The starting design is a 94-residue minibinder against GrpE, an Hsp70 cofactor from Alphaproteobacteria.

Target: MIFVAGTMTMNPEIIDDFKAEVAAMVDKVRAEDGCLHYSLLVEDADKGLVNVLEKWRDDDALLVHFGQPWIMAFFEKFFPHMQDTTVKVFDISGERPLPGSE

Starting design: NRVPSARDRAVQYVLDVAERMYRAEGIDTDLRVEIVRDDSGGPDGLVTYRVIVTVGGLSDSFDVTLKPDMDAFDVAYIMISINKVVERLRAANQ

Predicted structure:
């Protein structure tokens, strides 16, 4: 399993459109084969700051997601407005309960 | 003789997935990659790849320059660029 996690900053002028398009697509992304979690959340609209947290079964599932025509259209629309990004893929060795939560 | 880097293998993996996706849609697509500039020893560690797209016997290409540590935006750019060339070549095959 993998996490896709980090932040991105975009032009604040487009942030409401970004938020609306994410809200319109999120259920469809979460229904994709191998999508285990998907969240692109605006932290600070005035700064255009977005938090990214996604969980995918494997790299193949993530790349199939990027190849969806409507995902490619989404990125093509918002790429010109993105400024700073730090979004990485993290390998997950396992999951466990919080200490003391058993 | 260049030893393939982790970046080279990641690019090839992206191409392999894209090829499977187009072929699953009935689009006869072949994707190849060449290195056209290797500045991996330079200050930014950049490598420029040429992706060659063949659809139904017609070919075209695009170049992409990648830093050593590819991010999700590099992958998205490669996928979008492949799709634009595939669409162009499909139109040319009509």
């Amino acid at each position: 399993m993998i996490f896709v996690a980090g932040t991105m900053t975009m032009n604040p002028e487009i942030i409401d459109d970004f938020k609306a398009e994410v809200a319109a697509m999120v259920d469809k992304v979460r229904a994709e084969d191998g999508c285990l979690h998907y969240s692109l959340l605006v932290e600070d609209a005035d700064k255009g700051l977005v938090n990214v947290l996604e969980k995918w079964r494997d790299d193949d599932a993530l790349l199939v997601h990027f190849g969806q025509p409507w995902i490619m259209a989404f990125f093509e629309k918002f790429f010109p407005h993105m400024q700073d990004t730090t979004v990485k893929v993290f390998d997950i060795s396992g999951e466990r309960p919080l200490p003391g939560s058993e | 003789n260049r030893v393939p880097s982790a970046r080279d293998r990641a690019v090839q993996y992206v191409l392999d997935v894209a090829e499977r996706m187009y072929r699953a849609e009935g689009i006869d697509t072949d994707l190849r990659v060449e290195i056209v500039r290797d500045d991996s020893g330079g200050p930014d560690g950049l490598v420029t790849y040429r992706v060659i797209v063949t659809v139904g016997g017609l070919s075209d290409s695009f170049d992409v320059t990648l830093k050593p540590d590819m991010d999700a935006f590099d992958v998205a750019y490669i996928m979008i660029s492949i799709n634009k060339v595939v669409e162009r070549l499909r139109a040319a095959n009509q």

The binder's first helix lies against target Asp59, Leu63, Val64 and Gly67, while its second covers a hydrophobic patch including target Phe66, Met72, Phe75 and Phe79. Binder Asp69 and Lys84 form salt bridges with target Lys88 and Glu76, respectively. All structures and binding effects here are computed and would need experimental confirmation.

## Trial 1: Asp71Asn/Ile80Val

Binder loop residue Asp71 grazes target Thr85, Val87 and Lys88; second-helix Ile80 rests on target Met72, Phe75 and Phe79. With Asp71Asn/Ile80Val, predicted binding ends up better, and both mutations carry forward. Asn71 leaves Lys88, and Val80 trades Phe75 for target Glu76. Neither can be credited alone.

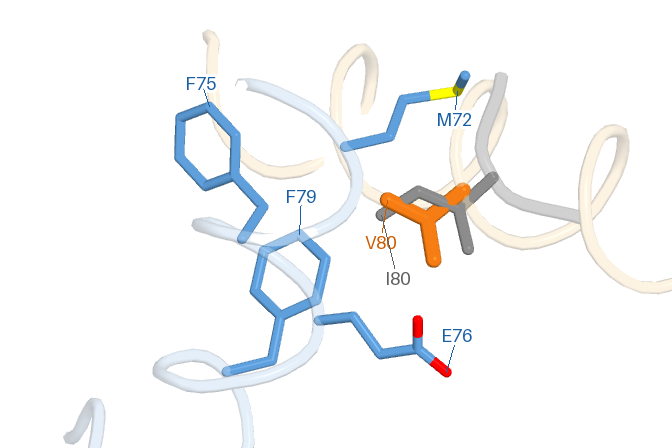
Ile80Val near target Met72, Phe75, Glu76 and Phe79, with the old side chain gray, the new orange and the target blue. Here and below, any dashes link polar atoms that lie close in one sampled model; some don't hold up in repeat predictions, and the text doesn't count them.

## Trial 2: Asn71Leu/Asn83Met

Binder Asn71 skims target Thr85 and Val87, and second-helix Asn83 meets target Met72. With Asn71Leu/Asn83Met included, the binder is expected to underperform the running best. No reliable pose emerges to explain the cost of making these amides hydrophobic.

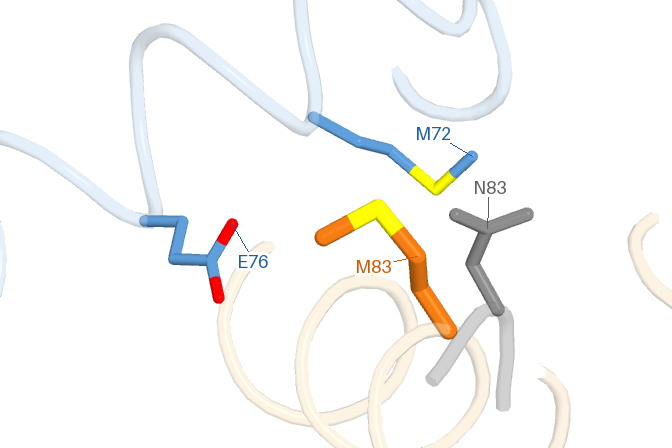
Asn83Met beside target Met72 and Glu76.

## Trial 3: Asn83Tyr

Asn83Tyr alone replaces the amide against target Met72 with an aromatic ring. Predicted binding drops sharply. The pose is uncertain, but the site may lack room for a large side chain.

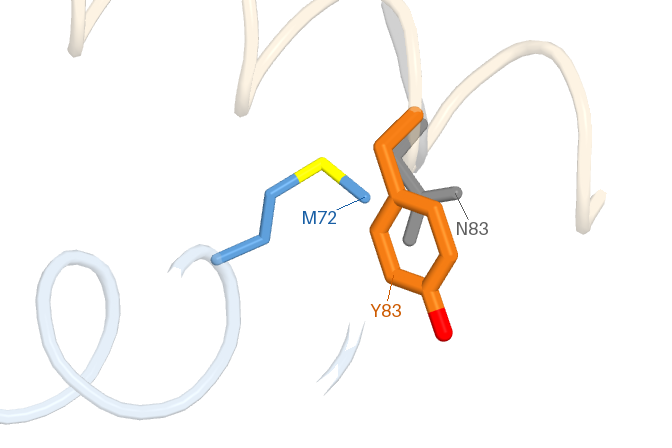
Asn83Tyr beside target Met72.

## Trial 4: Ala76Arg

Binder Ala76, on the second helix, sits among target Phe66, Phe75 and Phe79. The predicted effect of Ala76Arg is much weaker binding. The new contacts cannot be placed reliably, but a long, charged side chain probably fits poorly in this aromatic cluster.

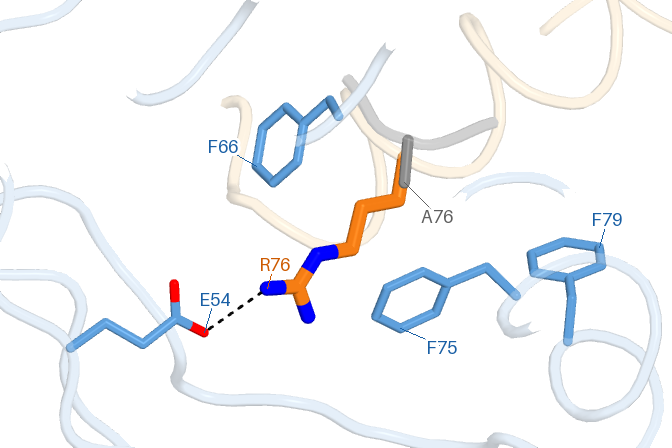
Ala76Arg with target Glu54, Phe66, Phe75 and Phe79.

## Trial 5: Tyr13Lys

Binder Tyr13, on the first helix, touches target Asp59 and Leu63 and hydrogen-bonds to the target's Asp60 backbone. For Tyr13Lys, the computed result is a large gain over the running best, and the mutation is kept. Lys13 retains Leu63 and forms a salt bridge with Asp59, while binder Met21 reaches target Gln68. Either charge pairing or removal of the ring could be responsible.

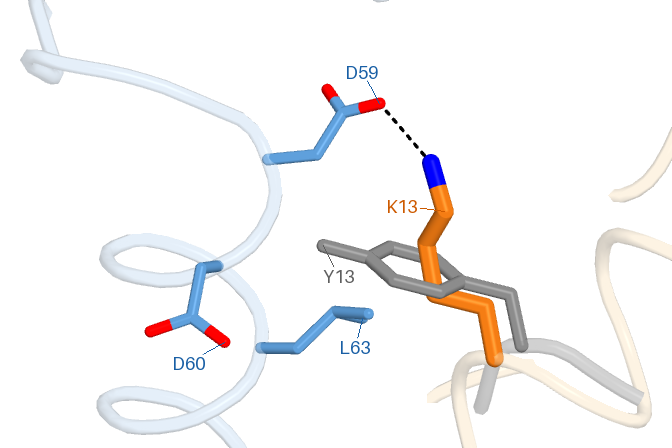
Tyr13Lys with target Asp59, Asp60 and Leu63.

## Trial 6: Lys13Met

Lys13Met removes the charge paired with target Asp59, beside target Leu63. The variant is predicted to bind about like the running best, so Lys13 stays. Met13 holds only Leu63, suggesting that the earlier gain owes more to replacing tyrosine with a flexible chain than to the salt bridge.

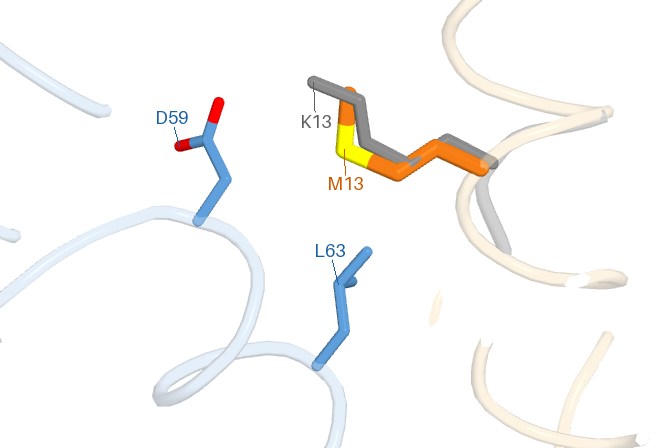
Lys13Met with target Asp59 and Leu63.

## Trial 7: Val17Phe/Lys84Arg

The binder's first-helix Val17 lies on target Leu63 and Val64; second-helix Lys84 pairs with target Glu76. With Val17Phe/Lys84Arg, modelled binding ends up about as before, and neither is kept. Both residues retain their partners. Binder Ala72 gains a backbone hydrogen bond to target Val87, perhaps offsetting contacts lost by binder Val14, Arg20 and Met21.

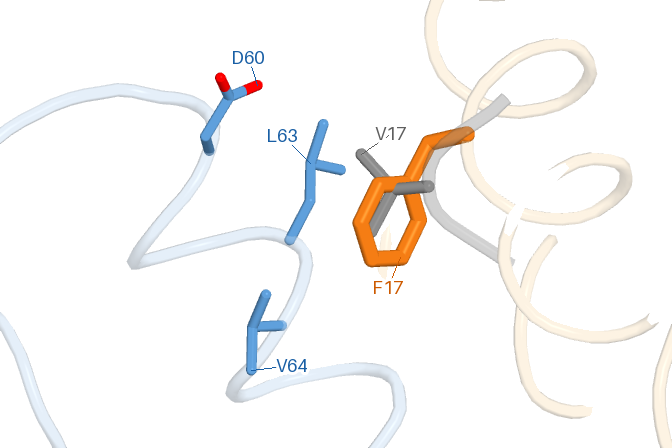
Val17Phe with target Asp60, Leu63 and Val64.

## Trial 8: Val17Phe/Met21Gln

Val17Phe returns alongside Met21Gln, which replaces a first-helix methionine touching target Val64, Gly67 and Gln68. This binder is expected to track the running best closely and is set aside. Phe17 keeps target Leu63 and Val64, while Gln21 finds no lasting partner. Methionine's packing appears dispensable, at least with Phe17 present.

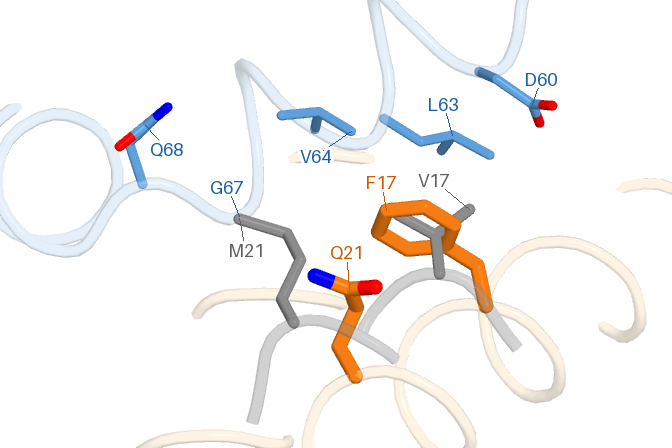
Val17Phe/Met21Gln with target Leu63, Val64, Gly67 and Gln68.

## Trial 9: Met21Arg

Met21Arg puts a charge where methionine meets target Val64, Gly67 and Gln68. Computed binding drops steeply. Arg21 contacts only Gly67, hydrogen-bonding to its backbone. Since the glutamine variant tolerates lost packing, a bulky, unpaired charge is the likelier problem.

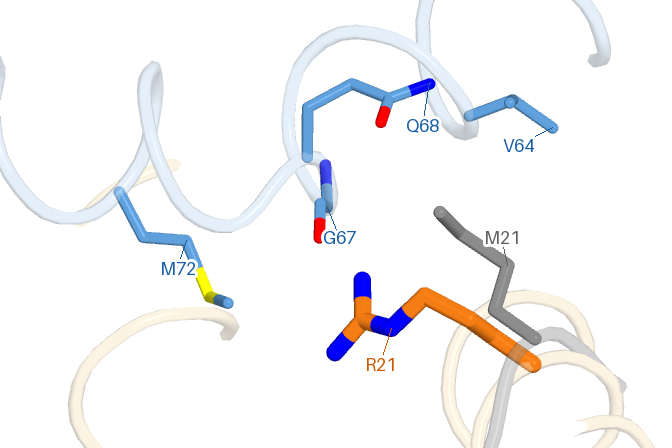
Met21Arg with target Val64, Gly67, Gln68 and Met72.

## Trial 10: Val80Asp

Binder Val80 leans on target Met72 and Glu76. The expected effect of Val80Asp is far weaker binding. Asp80 still touches Met72 but brings its negative charge close to Glu76, so repulsion is a plausible cause.

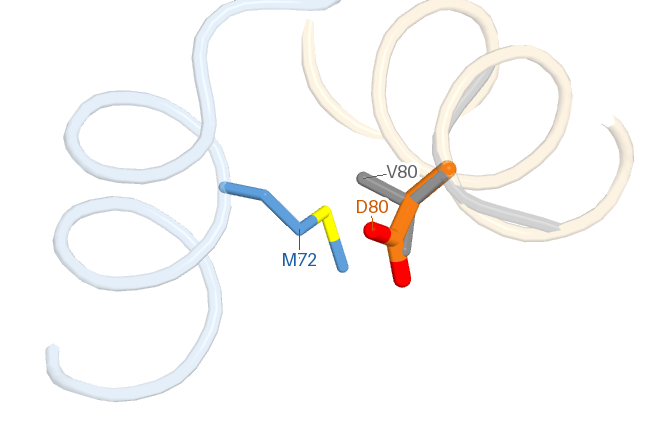
Val80Asp near target Met72, with the old binder superimposed on the new pose.

## Trial 11: Val75Ala

Val75Ala trims a second-helix side chain resting on target Phe66. The predicted result is a gain over the running best, and the mutation carries forward. Ala75 keeps Phe66, binder Asp69 pairs with target Lys88, and binder Ala72 forms a backbone hydrogen bond with target Val87. Less bulk may let the binder settle against that strand.

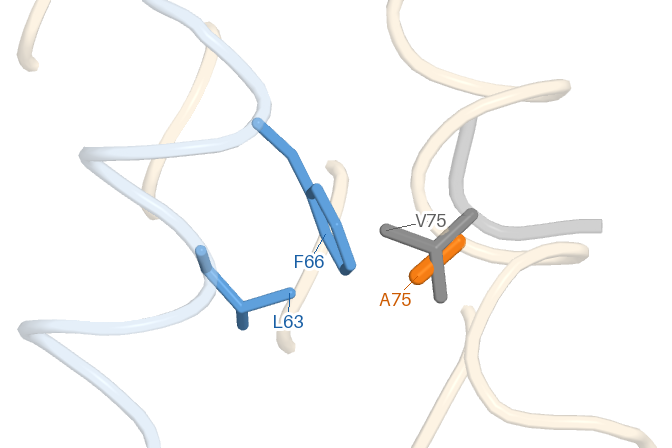
Val75Ala with target Leu63 and Phe66.

## Trial 12: Asn83Arg

Binder Asn83 still abuts target Met72. Relative to the running best, Asn83Arg is predicted to bind far worse. Arg83 retains Met72, but binder Ala72 loses its hold on target Val87. As with methionine and tyrosine, extra bulk here may disturb the fit.

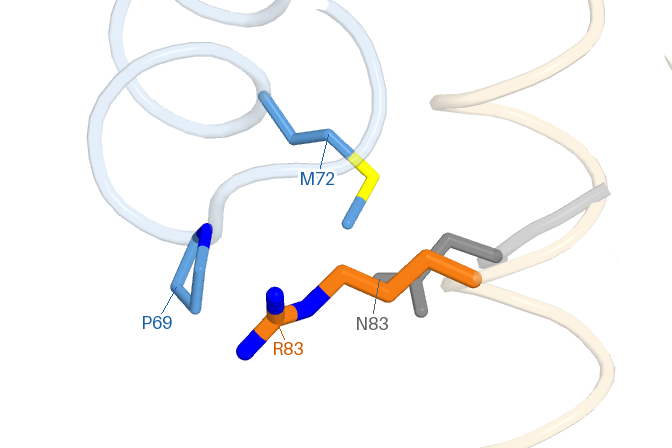
Asn83Arg with target Pro69 and Met72.

## Trial 13: Arg20Gly

Arg20Gly removes a first-helix salt bridge to target Asp60. Predicted binding ends up about the same, and Arg20 stays. Gly20 makes no persistent contact, but binder Lys13 switches from target Asp59 to Asp60, possibly compensating.

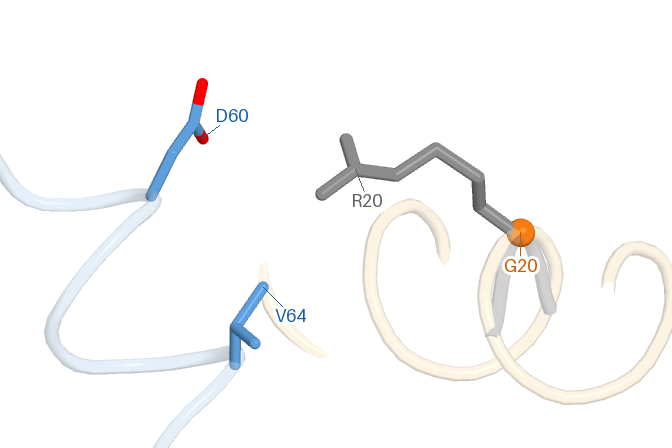
Arg20Gly with target Asp60 and Val64.

## Trial 14: Met79Leu

Binder Met79, on the second helix, spans target Leu63, Phe66, Gly67 and Met72. With Met79Leu included, the binder is expected to fall far below the running best. Leu79 reaches only Phe66. Although also hydrophobic, the shorter, branched chain apparently cannot follow this surface as methionine does.

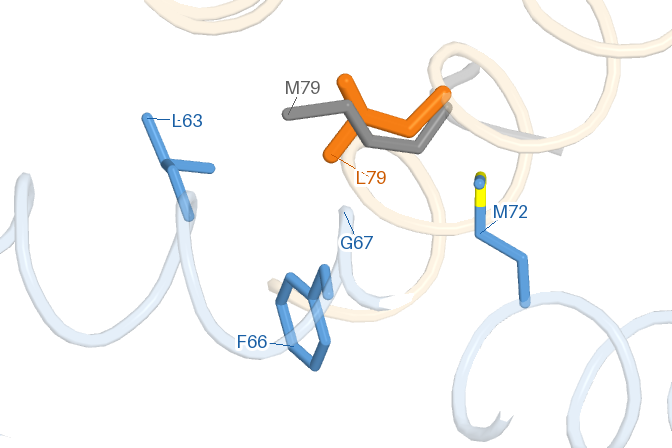
Met79Leu with target Leu63, Phe66, Gly67 and Met72.

## Trial 15: Tyr22Phe

Tyr22Phe removes the hydroxyl from a first-helix residue that brushes target Met72. Modelled binding stays level, and Tyr22 remains. Phe22 has no stable target contact, consistent with a peripheral position.

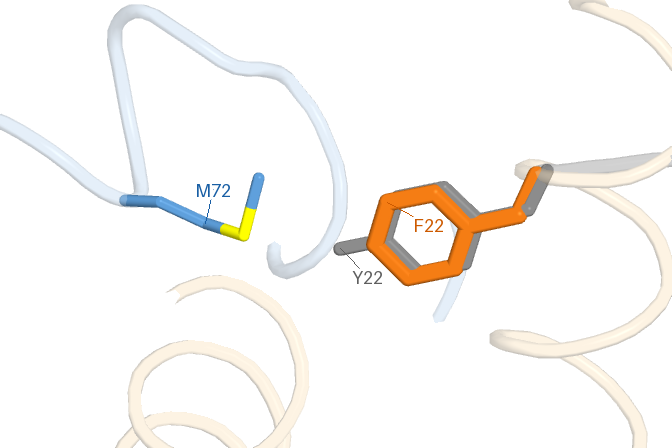
Tyr22Phe near target Met72.

## Trial 16: Phe73Val/Ala76Met

The binder's second-helix Phe73 nestles among target Met8, Val52, Phe66, Phe75 and Val87, sharing both phenylalanines with binder Ala76. The computed effect of Phe73Val/Ala76Met is weaker binding. Val73 touches target Phe75, Phe79 and Thr85, and Met76 adds target Ile71. Losing the ring's reach, crowding at position 76, or both could explain this.

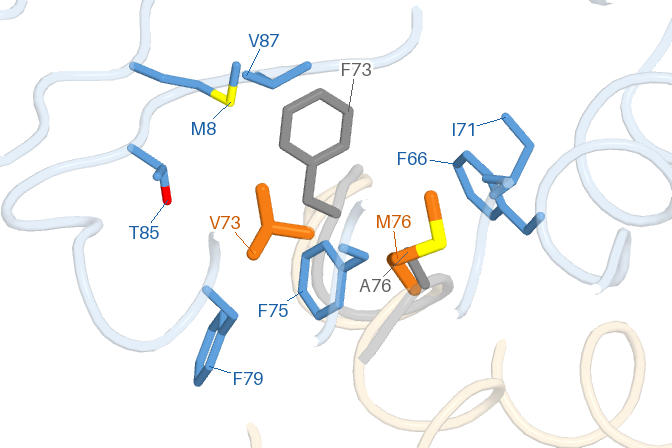
Phe73Val/Ala76Met with target Met8, Phe66, Ile71, Phe75 and Phe79.

## Trial 17: Met21Ser/Ala72Gln

Binder Met21 covers target Val64 and Gly67, while second-helix Ala72 hydrogen-bonds to target Val87, backbone to backbone. For Met21Ser/Ala72Gln, the predicted result is a large loss relative to the running best. Ser21 disengages, and Gln72 touches target Phe66 and Val87 without the hydrogen bond. Binder Asp69 also loses target Lys88. Glutamine may push the binder off this strand, though its effect is not isolated.

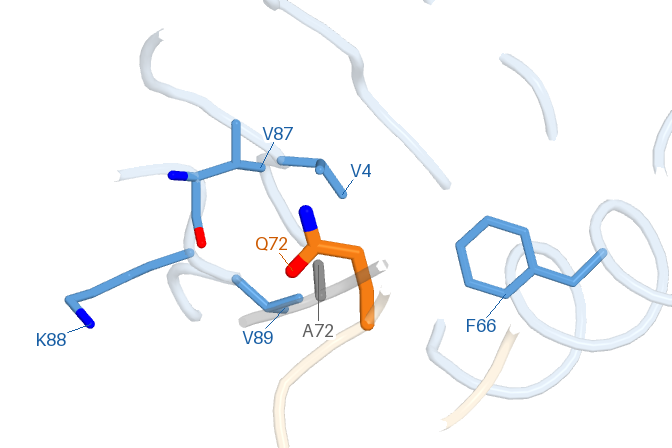
Ala72Gln with target Phe66, Val87 and Lys88.

## Trial 18: Asn71Asp/Ala76Pro

Binder Asn71 touches target Thr85, and binder Ala76 meets target Phe66 and Phe75. Asn71Asp/Ala76Pro is predicted to bind about as well as the running best and is not adopted. Asp71 hydrogen-bonds to target Thr85, Thr86 and Val87, and compact Pro76 adds target Phe79. These extra contacts do not explain the level outcome.

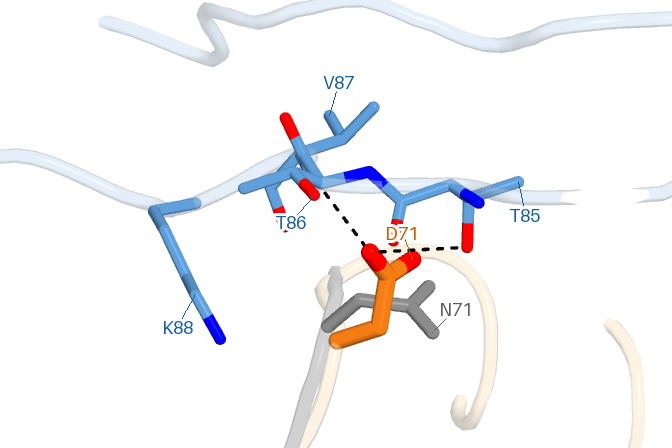
Asn71Asp with target Thr85, Thr86, Val87 and Lys88.

## Final design and target preferences

The best design overall carries Tyr13Lys/Asp71Asn/Val75Ala/Ile80Val. Its interface is confidently modelled, and it is predicted to bind far better than the start.

Final design: NRVPSARDRAVQKVLDVAERMYRAEGIDTDLRVEIVRDDSGGPDGLVTYRVIVTVGGLSDSFDVTLKPDMNAFDAAYIMVSINKVVERLRAANQ

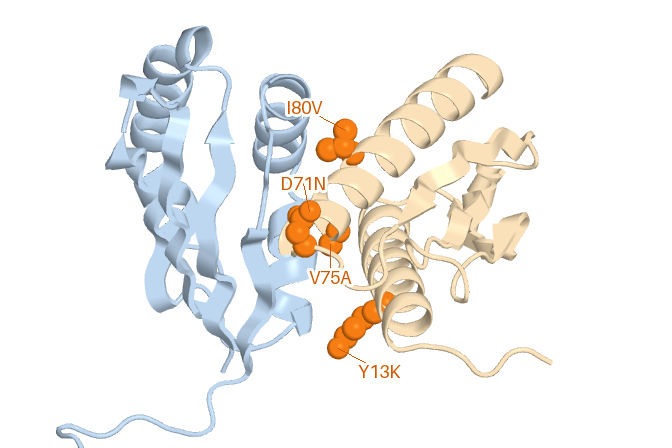
The final complex, with the target pale blue, the binder pale orange and the mutated side chains as orange spheres.

The predictions favor a second helix closely fitted to the target's hydrophobic patch. On the binder, that means flexible methionine at 79, small residues at 75 and 76, a compact one such as asparagine at 83 and a nonpolar one at 80. Paired mutations also support, less firmly, phenylalanine at 73 and alanine at 72, whose backbone meets target Val87. On the first helix, which covers target Leu63 and Val64, lysine or methionine is favored over tyrosine at 13, while individual salt bridges seem to matter little.

The changes to avoid, by these predictions, are arginine at binder positions 21 and 76, bulk at 83, leucine at 79 and a negative charge at 80 beside target Glu76.